# A nanobody on an ImmA/IrrE family metallo-endopeptidase: which side chains suit the site?

The target is an ImmA/IrrE family metallo-endopeptidase from Micrococcales, possibly one domain of a longer protein. Families like this one typically use a bound metal ion to cut other proteins.

Target sequence: MFDPWLVLRGQPHIRLEWATLEGRVGETNGVDLIRLDTRLLQVERRCVLTHELVHVAAAHRGCQPVTVERGVRRRCSELLIHVQDLRRELRWARSMGELAAELWVTERVLEDRLTHLTQQERNYLATGETAALTA

The site combines several surfaces. Helices supply Trp5, Leu6, Leu8, Arg9, Gln42, Arg45, Ala101 and Glu102; strands supply Leu16, Glu17, Trp18 and Arg35; loops supply Asp3, Thr38 to Leu41, and Trp104. It is a greasy, tryptophan-rich surface edged with charge.

The binder is a nanobody, a single antibody domain with three variable loops, CDR1 to CDR3, on a framework. Residues are numbered sequentially along each chain.

Starting binder: QVQLVESGGGLVQAGGSLRLSCAASGSISSGADMGWYRQAPGKQRELVAAIESGVITAYADSVKGRFTLSRDNAKNTVYLQMNSLKPEDTAVYYCNVEDKRAYWGQGTQVTVSS

The predicted pose of the binder on its target:
């Protein structure tokens, strides 16, 4: 399973700070600082940290266009959710909320993953037989 | 299922110390995250300290240098040593364990008088 905390530990030049952030839940300078909002719960911090690490890996400095942010969300969701784990949990999960909890992600990250499935991934999931998601 | 038993809260004068403990019962994976949050009246609940993925201990900026989080893995227990307490530390303190699901303690009151 992907672990953004292990990734961060392997990059000791990056400072991590916790504070109340206005209008956002995470931020980075794209180089050596990641800030996380103290109101986040542990699952949310896991997802937001991954998102900021993707920005750092891409050397994104400052605000990014919507198209770049969409790519970051896609990459973040692919790091956090392996398609084999998604297939396994889809067999029994009864809602988006339950599926997200079992995958240890926020619903937003799960939505990003589902939105960006490749055709190969869709085919793979179809062979797995799933319980109906009845929301 | 995980059950959490919190203890150690109370009333203390500014500059004093308290030690909170949280014992988790039930089956907890070795990768479970454990931590403390707090909520003061009229404010949102906020992180105080957490052990993330067993590898990083996180502290809110407002408590760094004053609070120390530790864990006894043999007892599935985390401790929060709170030193140099200030009136703004007054809050209900909640233990939190994350192991596929989030589990919360009932909370323990910490009151710091000036």

In the starting model, binder Glu52 pairs with target Arg45, Ser53 hydrogen-bonds to target Asp3, and Val55 and Ile56 cover target Trp5. Binder Ala58 lies on target Trp18, while framework residues Tyr37, Gln44 and Leu47 hold the loop from Thr38 to Leu41.

All the structures are modelled, and each verdict on binding is a computed judgement, drawn from how a structure prediction model rates the interface, not a measurement. Each round starts from the running best.

## 1. Ser53→Lys + Arg101→Pro

Q: Ser53 sits in CDR2 and Arg101 in CDR3. What happens when the first becomes long and charged and the second rigid?

A: The pair is predicted to strongly destabilize the complex, so the start remains the running best. Ser53 had touched target Trp5 and hydrogen-bonded to target Asp3; Arg101 had no steady partner. The model now finds no placement it trusts. Charge alone doesn't explain this, since a lysine near Asp3 might have been welcome, and the two mutations can't be separated.

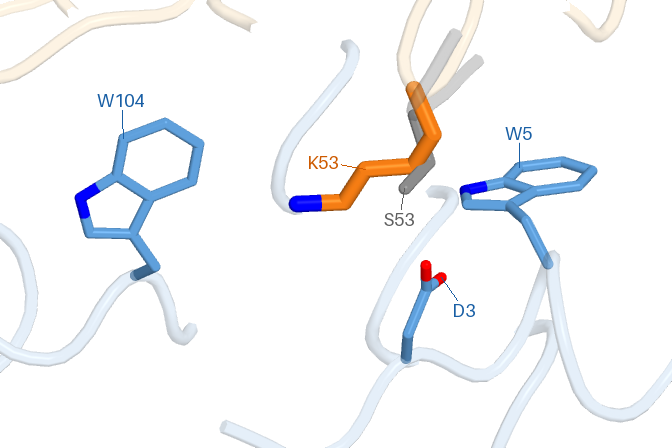
Ser53→Lys in close-up, old side chain gray and new one orange, with target Asp3, Trp5 and Trp104 in blue. The close-ups each come from a single predicted structure, whose polar contacts are dashed; some don't hold up in repeat predictions, and the text doesn't count them.

## 2. Asn96→Leu + Lys100→Asp

Q: Both positions are in CDR3. What if one turns greasy and the other swaps positive charge for negative?

A: Together they are predicted to destabilize the complex strongly, and neither is kept. Asn96 had only grazed target Gln42, and Lys100 had lightly met target Ala101 and Glu102. No reliable pose survives. An acid at 100 would bring negative charge towards Glu102, which may contribute, though the share due to Leu96 is unknown.

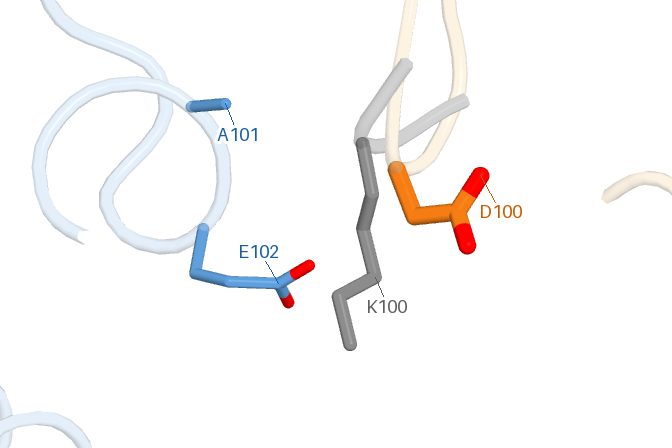
Lys100→Asp, with the variant laid onto the earlier design's pose, beside target Ala101 and Glu102.

## 3. Glu98→Gly

Q: Here a single CDR3 residue loses its whole side chain. How much does the complex notice?

A: A great deal: this mutation is predicted to strongly destabilize the complex, and the running best keeps Glu98. That glutamate had rested against target Gln42. Glycine has no side chain to do the same, which probably matters, as the model can no longer place the binder with confidence.

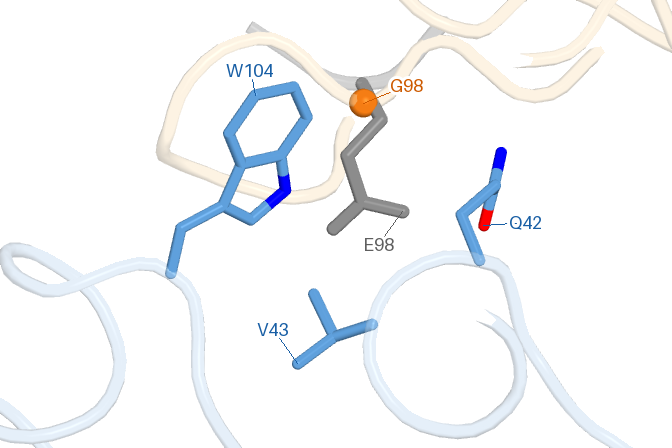
Glu98→Gly in close-up, with target Gln42, Val43 and Trp104.

## 4. Gly31→Pro + Asp33→Ser

Q: Now to CDR1. What follows when Gly31 becomes a stiffer proline and Asp33 a small, neutral serine?

A: The pair is predicted to stabilize the complex, and both mutations enter the running best. Ser33 keeps Asp33's contact with target Gln42 and adds a hydrogen bond to target Arg45. Pro31 finds no steady partner, although its neighbour Ala32 now meets target Trp104. Lys100 also gains a hydrogen bond to the backbone of target Glu102. Ser33's new bond may help, but the two mutations arrive together and the credit can't be divided.

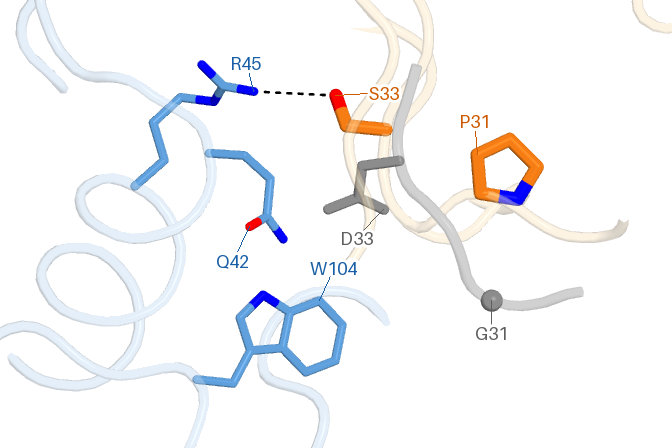
Asp33→Ser and Gly31→Pro in close-up, with target Gln42, Arg45 and Trp104.

## 5. Glu52→Asp + Tyr59→Leu

Q: In CDR2, can a shorter acid stand in for Glu52 while leucine replaces Tyr59?

A: This combination is predicted to destabilize the complex, and the running best stays as it is. Asp52 still pairs with target Arg45 and touches target Trp5, and residue 59 only brushes target Trp18 either way. The losses lie nearby: Ser53 gives up its hydrogen bond to target Asp3, and Val55 leaves target Trp5 and Leu6. The shorter acid may shift the loop, but Leu59 could be involved too.

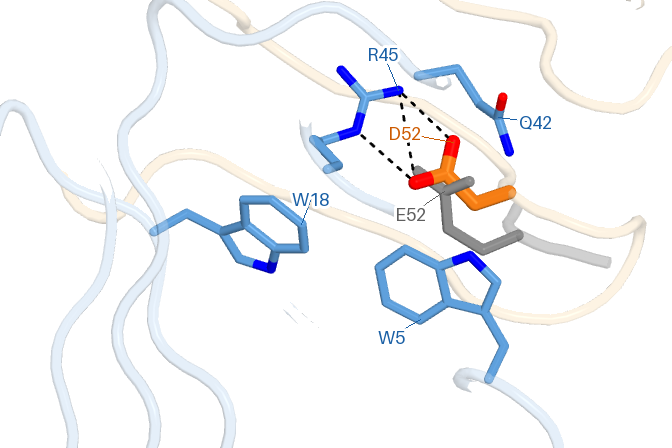
Glu52→Asp in close-up, with target Trp5, Trp18, Gln42 and Arg45.

## 6. Pro31→Arg + Ile56→Arg

Q: What do two new arginines do, one in CDR1 and one in CDR2?

A: They are predicted to destabilize the complex strongly, and both are dropped. Arg31 reaches target Trp104, but Arg56 gives up Ile56's contacts with target Trp5 and Arg9, keeping Leu8 and adding Leu16. Val55 also leaves Trp5, and Lys100 loses its bond to Glu102's backbone. A charged side chain may suit this greasy patch poorly, but from this pair alone either arginine could be responsible.

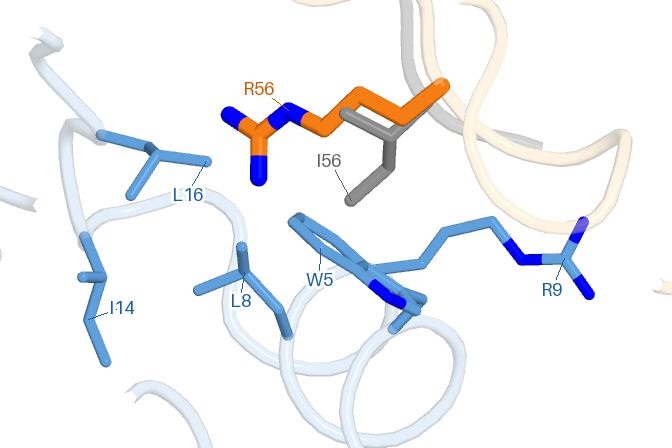
Ile56→Arg in close-up, with target Trp5, Leu8, Arg9, Ile14 and Leu16.

## 7. Pro31→Arg

Q: What does the CDR1 arginine do by itself?

A: Very little: it is predicted neither to stabilize nor to destabilize the complex noticeably, so Pro31 stays in the running best. Yet the contacts change a lot. Arg31 forms a salt bridge with target Asp3, hydrogen-bonds to the backbone of target Phe2, and touches target Met1 and Trp104. Against that, it sits near the like-charged target Arg46, and Ala32 loses its contact with Trp104. These costs may offset the gains.

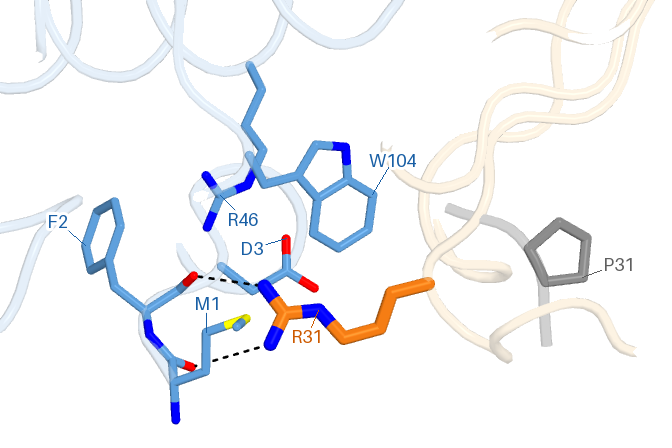
Pro31→Arg, with the old binder laid onto the new pose, near target Met1, Phe2, Asp3, Arg46 and Trp104.

## 8. Ile56→Arg

Q: And the CDR2 arginine by itself?

A: Alone, it is predicted to strongly destabilize the complex, and Ile56 is retained. In the running best, Ile56 covers target Trp5, Leu8 and Arg9; with arginine there, no dependable pose emerges. The likely reason is that a positive charge replaces a greasy side chain on a largely greasy patch that also holds a positive Arg9.

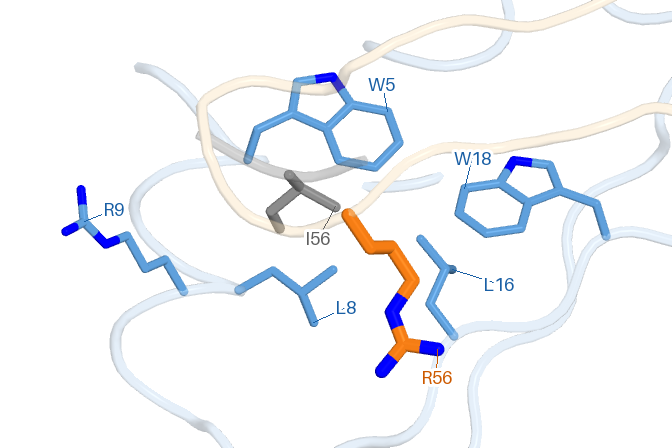
Ile56→Arg in close-up, with target Trp5, Leu8, Arg9, Leu16 and Trp18.

## 9. Ser53→Gly

Q: Back to position 53 in CDR2. What if its side chain is simply removed?

A: The mutation is predicted to destabilize the complex, and Ser53 stays. Gly53 loses the hydrogen bond to target Asp3 and only skims target Trp5. With no side chain to offer, glycine cannot replace serine's polar contact, which plausibly accounts for the drop.

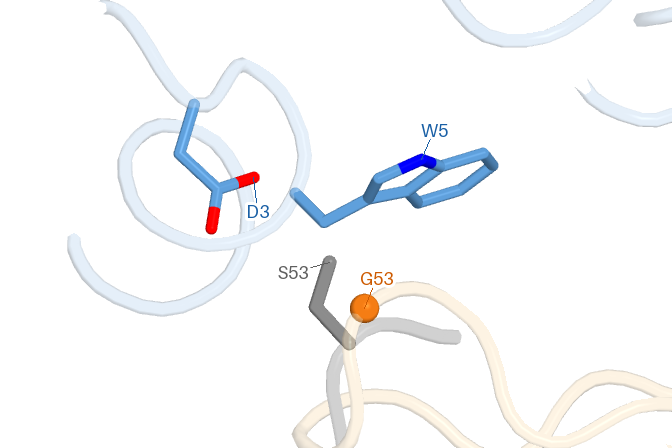
Ser53→Gly in close-up, with target Asp3 and Trp5.

## 10. Lys100→Ile

Q: Would a greasy residue serve at position 100 in CDR3?

A: Less well: Lys100→Ile is predicted to destabilize the complex, and lysine keeps its place. Lys100 had hydrogen-bonded to the backbone of target Glu102 and lain against target Trp104. Ile100 has only faint contact with Ala101 and Trp104. Isoleucine's side chain can neither form that hydrogen bond nor carry a charge to complement Glu102, a reasonable explanation for the loss.

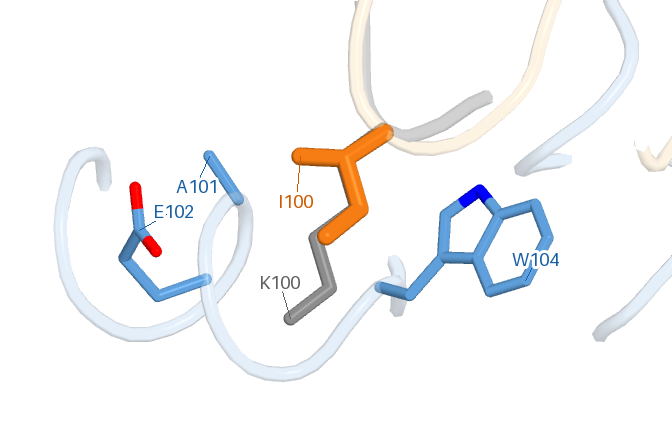
Lys100→Ile in close-up, with target Ala101, Glu102 and Trp104.

## 11. Glu52→Asp + Asp99→Tyr

Q: Does the shorter acid in CDR2 fare differently when its companion is a CDR3 tyrosine?

A: This pair, too, is predicted to destabilize the complex, and neither mutation is carried forward. Asp52 again keeps its contacts with target Trp5 and Arg45. Asp99's backbone had hydrogen-bonded to target Trp104, and Tyr99 has no steady contact. Glu98 and Lys100 lose their hydrogen bonds to the backbones of Gln42 and Glu102, though Glu98 gains one to Trp104. The disturbed CDR3 contacts may explain the result, but Asp52's part remains unresolved.

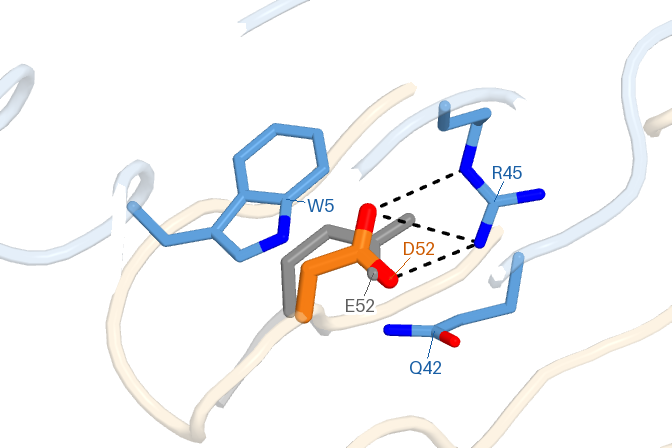
Glu52→Asp in close-up, with target Trp5, Gln42 and Arg45.

## 12. Ala58→Gly

Q: Ala58, in CDR2, lies on target Trp18. What if even its one small methyl group goes?

A: The mutation is predicted to strongly stabilize the complex, and Gly58 joins the running best. The listed contacts don't explain why: Ala58 had rested on Trp18, whereas Gly58 scarcely meets it. Perhaps the smaller residue relieves crowding there, but that is only a guess.

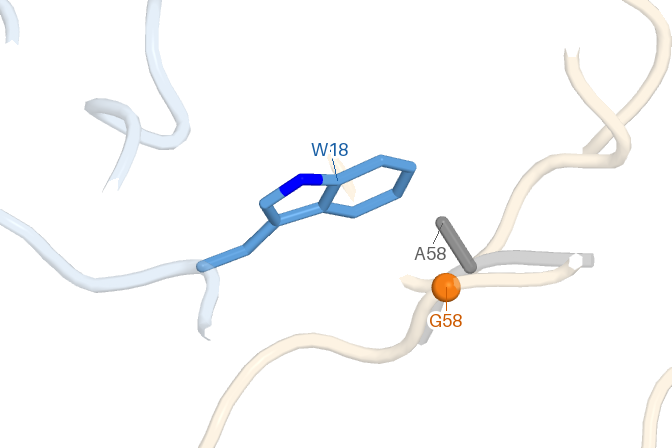
Ala58→Gly in close-up, with target Trp18.

## 13. Ala32→Lys + Ser33→Arg

Q: What if two neighbouring small residues in CDR1 both become long and positive?

A: They are predicted to strongly destabilize the complex, so Ala32 and Ser33 remain. Ala32 had touched target Gln42 and Trp104; Ser33 had met Gln42 and hydrogen-bonded to target Arg45. The model loses its confident pose. Extra bulk and positive charge close to Arg45 may be to blame, though the mutations were not tested separately.

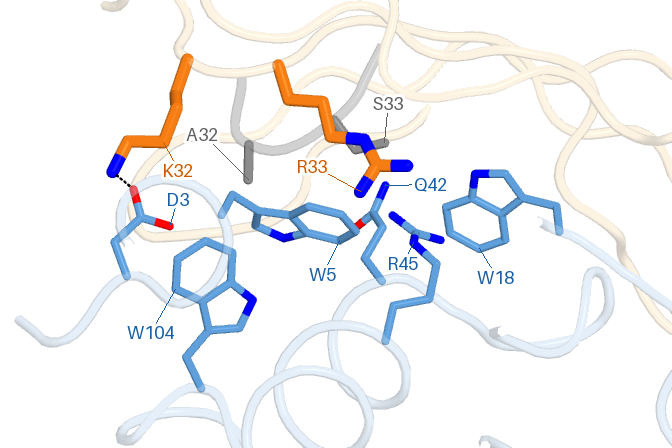
Ser33→Arg and Ala32→Lys in close-up, with target Asp3, Trp5, Trp18, Gln42, Arg45 and Trp104.

## 14. Ala50→Met + Ser53→Leu

Q: Can larger, greasier side chains at two CDR2 positions make better use of the tryptophans?

A: Not on this evidence: the pair is predicted to destabilize the complex strongly, and the running best is unchanged. Leu53 touches target Trp5 and Leu6 but loses the hydrogen bond to Asp3. Met50 gives up Ala50's contact with target Trp18 for a glancing one with Arg45. Ser33 also trades its bond to Arg45 for one to Gln42. Greasy contact at 53 may not repay the lost polar one, though Met50 may matter as much.

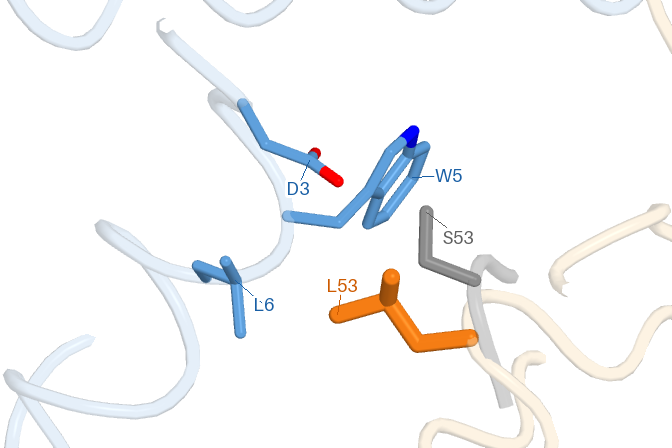
Ser53→Leu in close-up, with target Asp3, Trp5 and Leu6.

## 15. Gly58→Ala + Ala102→Asp

Q: What if alanine returns at position 58 in CDR2 while CDR3 gains an acid at 102?

A: The two are predicted to strongly destabilize the complex, and neither is adopted. Ala58 recovers its contact with target Trp18, yet that brings no benefit, in keeping with round 12. Asp102 touches nothing steadily, but Lys100 loses its salt bridge with target Glu102. A nearby acid might compete for that lysine; how much harm it adds is unclear.

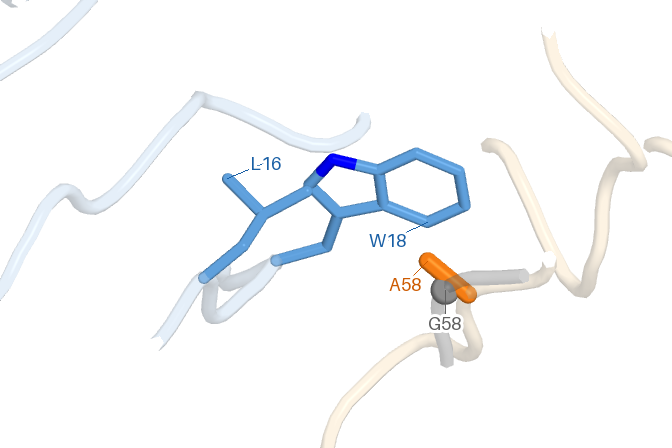
Gly58→Ala in close-up, with target Leu16 and Trp18.

## What this target wants from a binder

The overall best is the design from round 12, carrying Gly31→Pro + Asp33→Ser + Ala58→Gly. It is predicted to be far more stable in complex than the start.

Final binder: QVQLVESGGGLVQAGGSLRLSCAASGSISSPASMGWYRQAPGKQRELVAAIESGVITGYADSVKGRFTLSRDNAKNTVYLQMNSLKPEDTAVYYCNVEDKRAYWGQGTQVTVSS

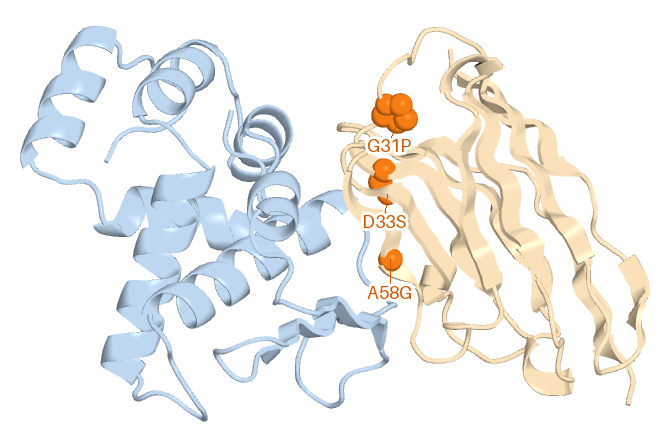
The whole final complex, target pale blue and binder pale orange, with the side chains that differ from the start as orange spheres.

In CDR2, the predictions favor glycine at 58 over alanine, even with less contact to target Trp18. They favor a greasy residue at 56, where isoleucine covers Trp5 and Arg9 and arginine alone does badly. At 53 they favor serine, small and polar beside Asp3: glycine alone is worse, and lysine and leucine fail in company. Glu52 pairs with Arg45; aspartate preserves that pairing but appears only in losing pairs, so its own effect is open.

In CDR3, they favor Glu98, which meets Gln42 and Arg45, and Lys100, which meets Glu102 and Trp104. Removing the first side chain or making the second greasy is unfavorable; an acid at 100 also looks unwise, though it was tested only alongside another change.

In CDR1, small residues at 32 and 33 look suitable near Gln42, Arg45 and Trp104, with the evidence coming from paired mutations. Position 31 is more forgiving, since proline and arginine come out about equal.

Framework residues Tyr37, Gln44, Leu47 and Asp61 also make contacts, but no round tests them, so keeping them is simply the cautious choice. Above all, the predictions advise against putting positive charge on the greasy patch around Trp5 and against judging a mutation by its contacts alone: Arg31 gains many for no clear benefit, while Gly58 gives one up and comes out far ahead.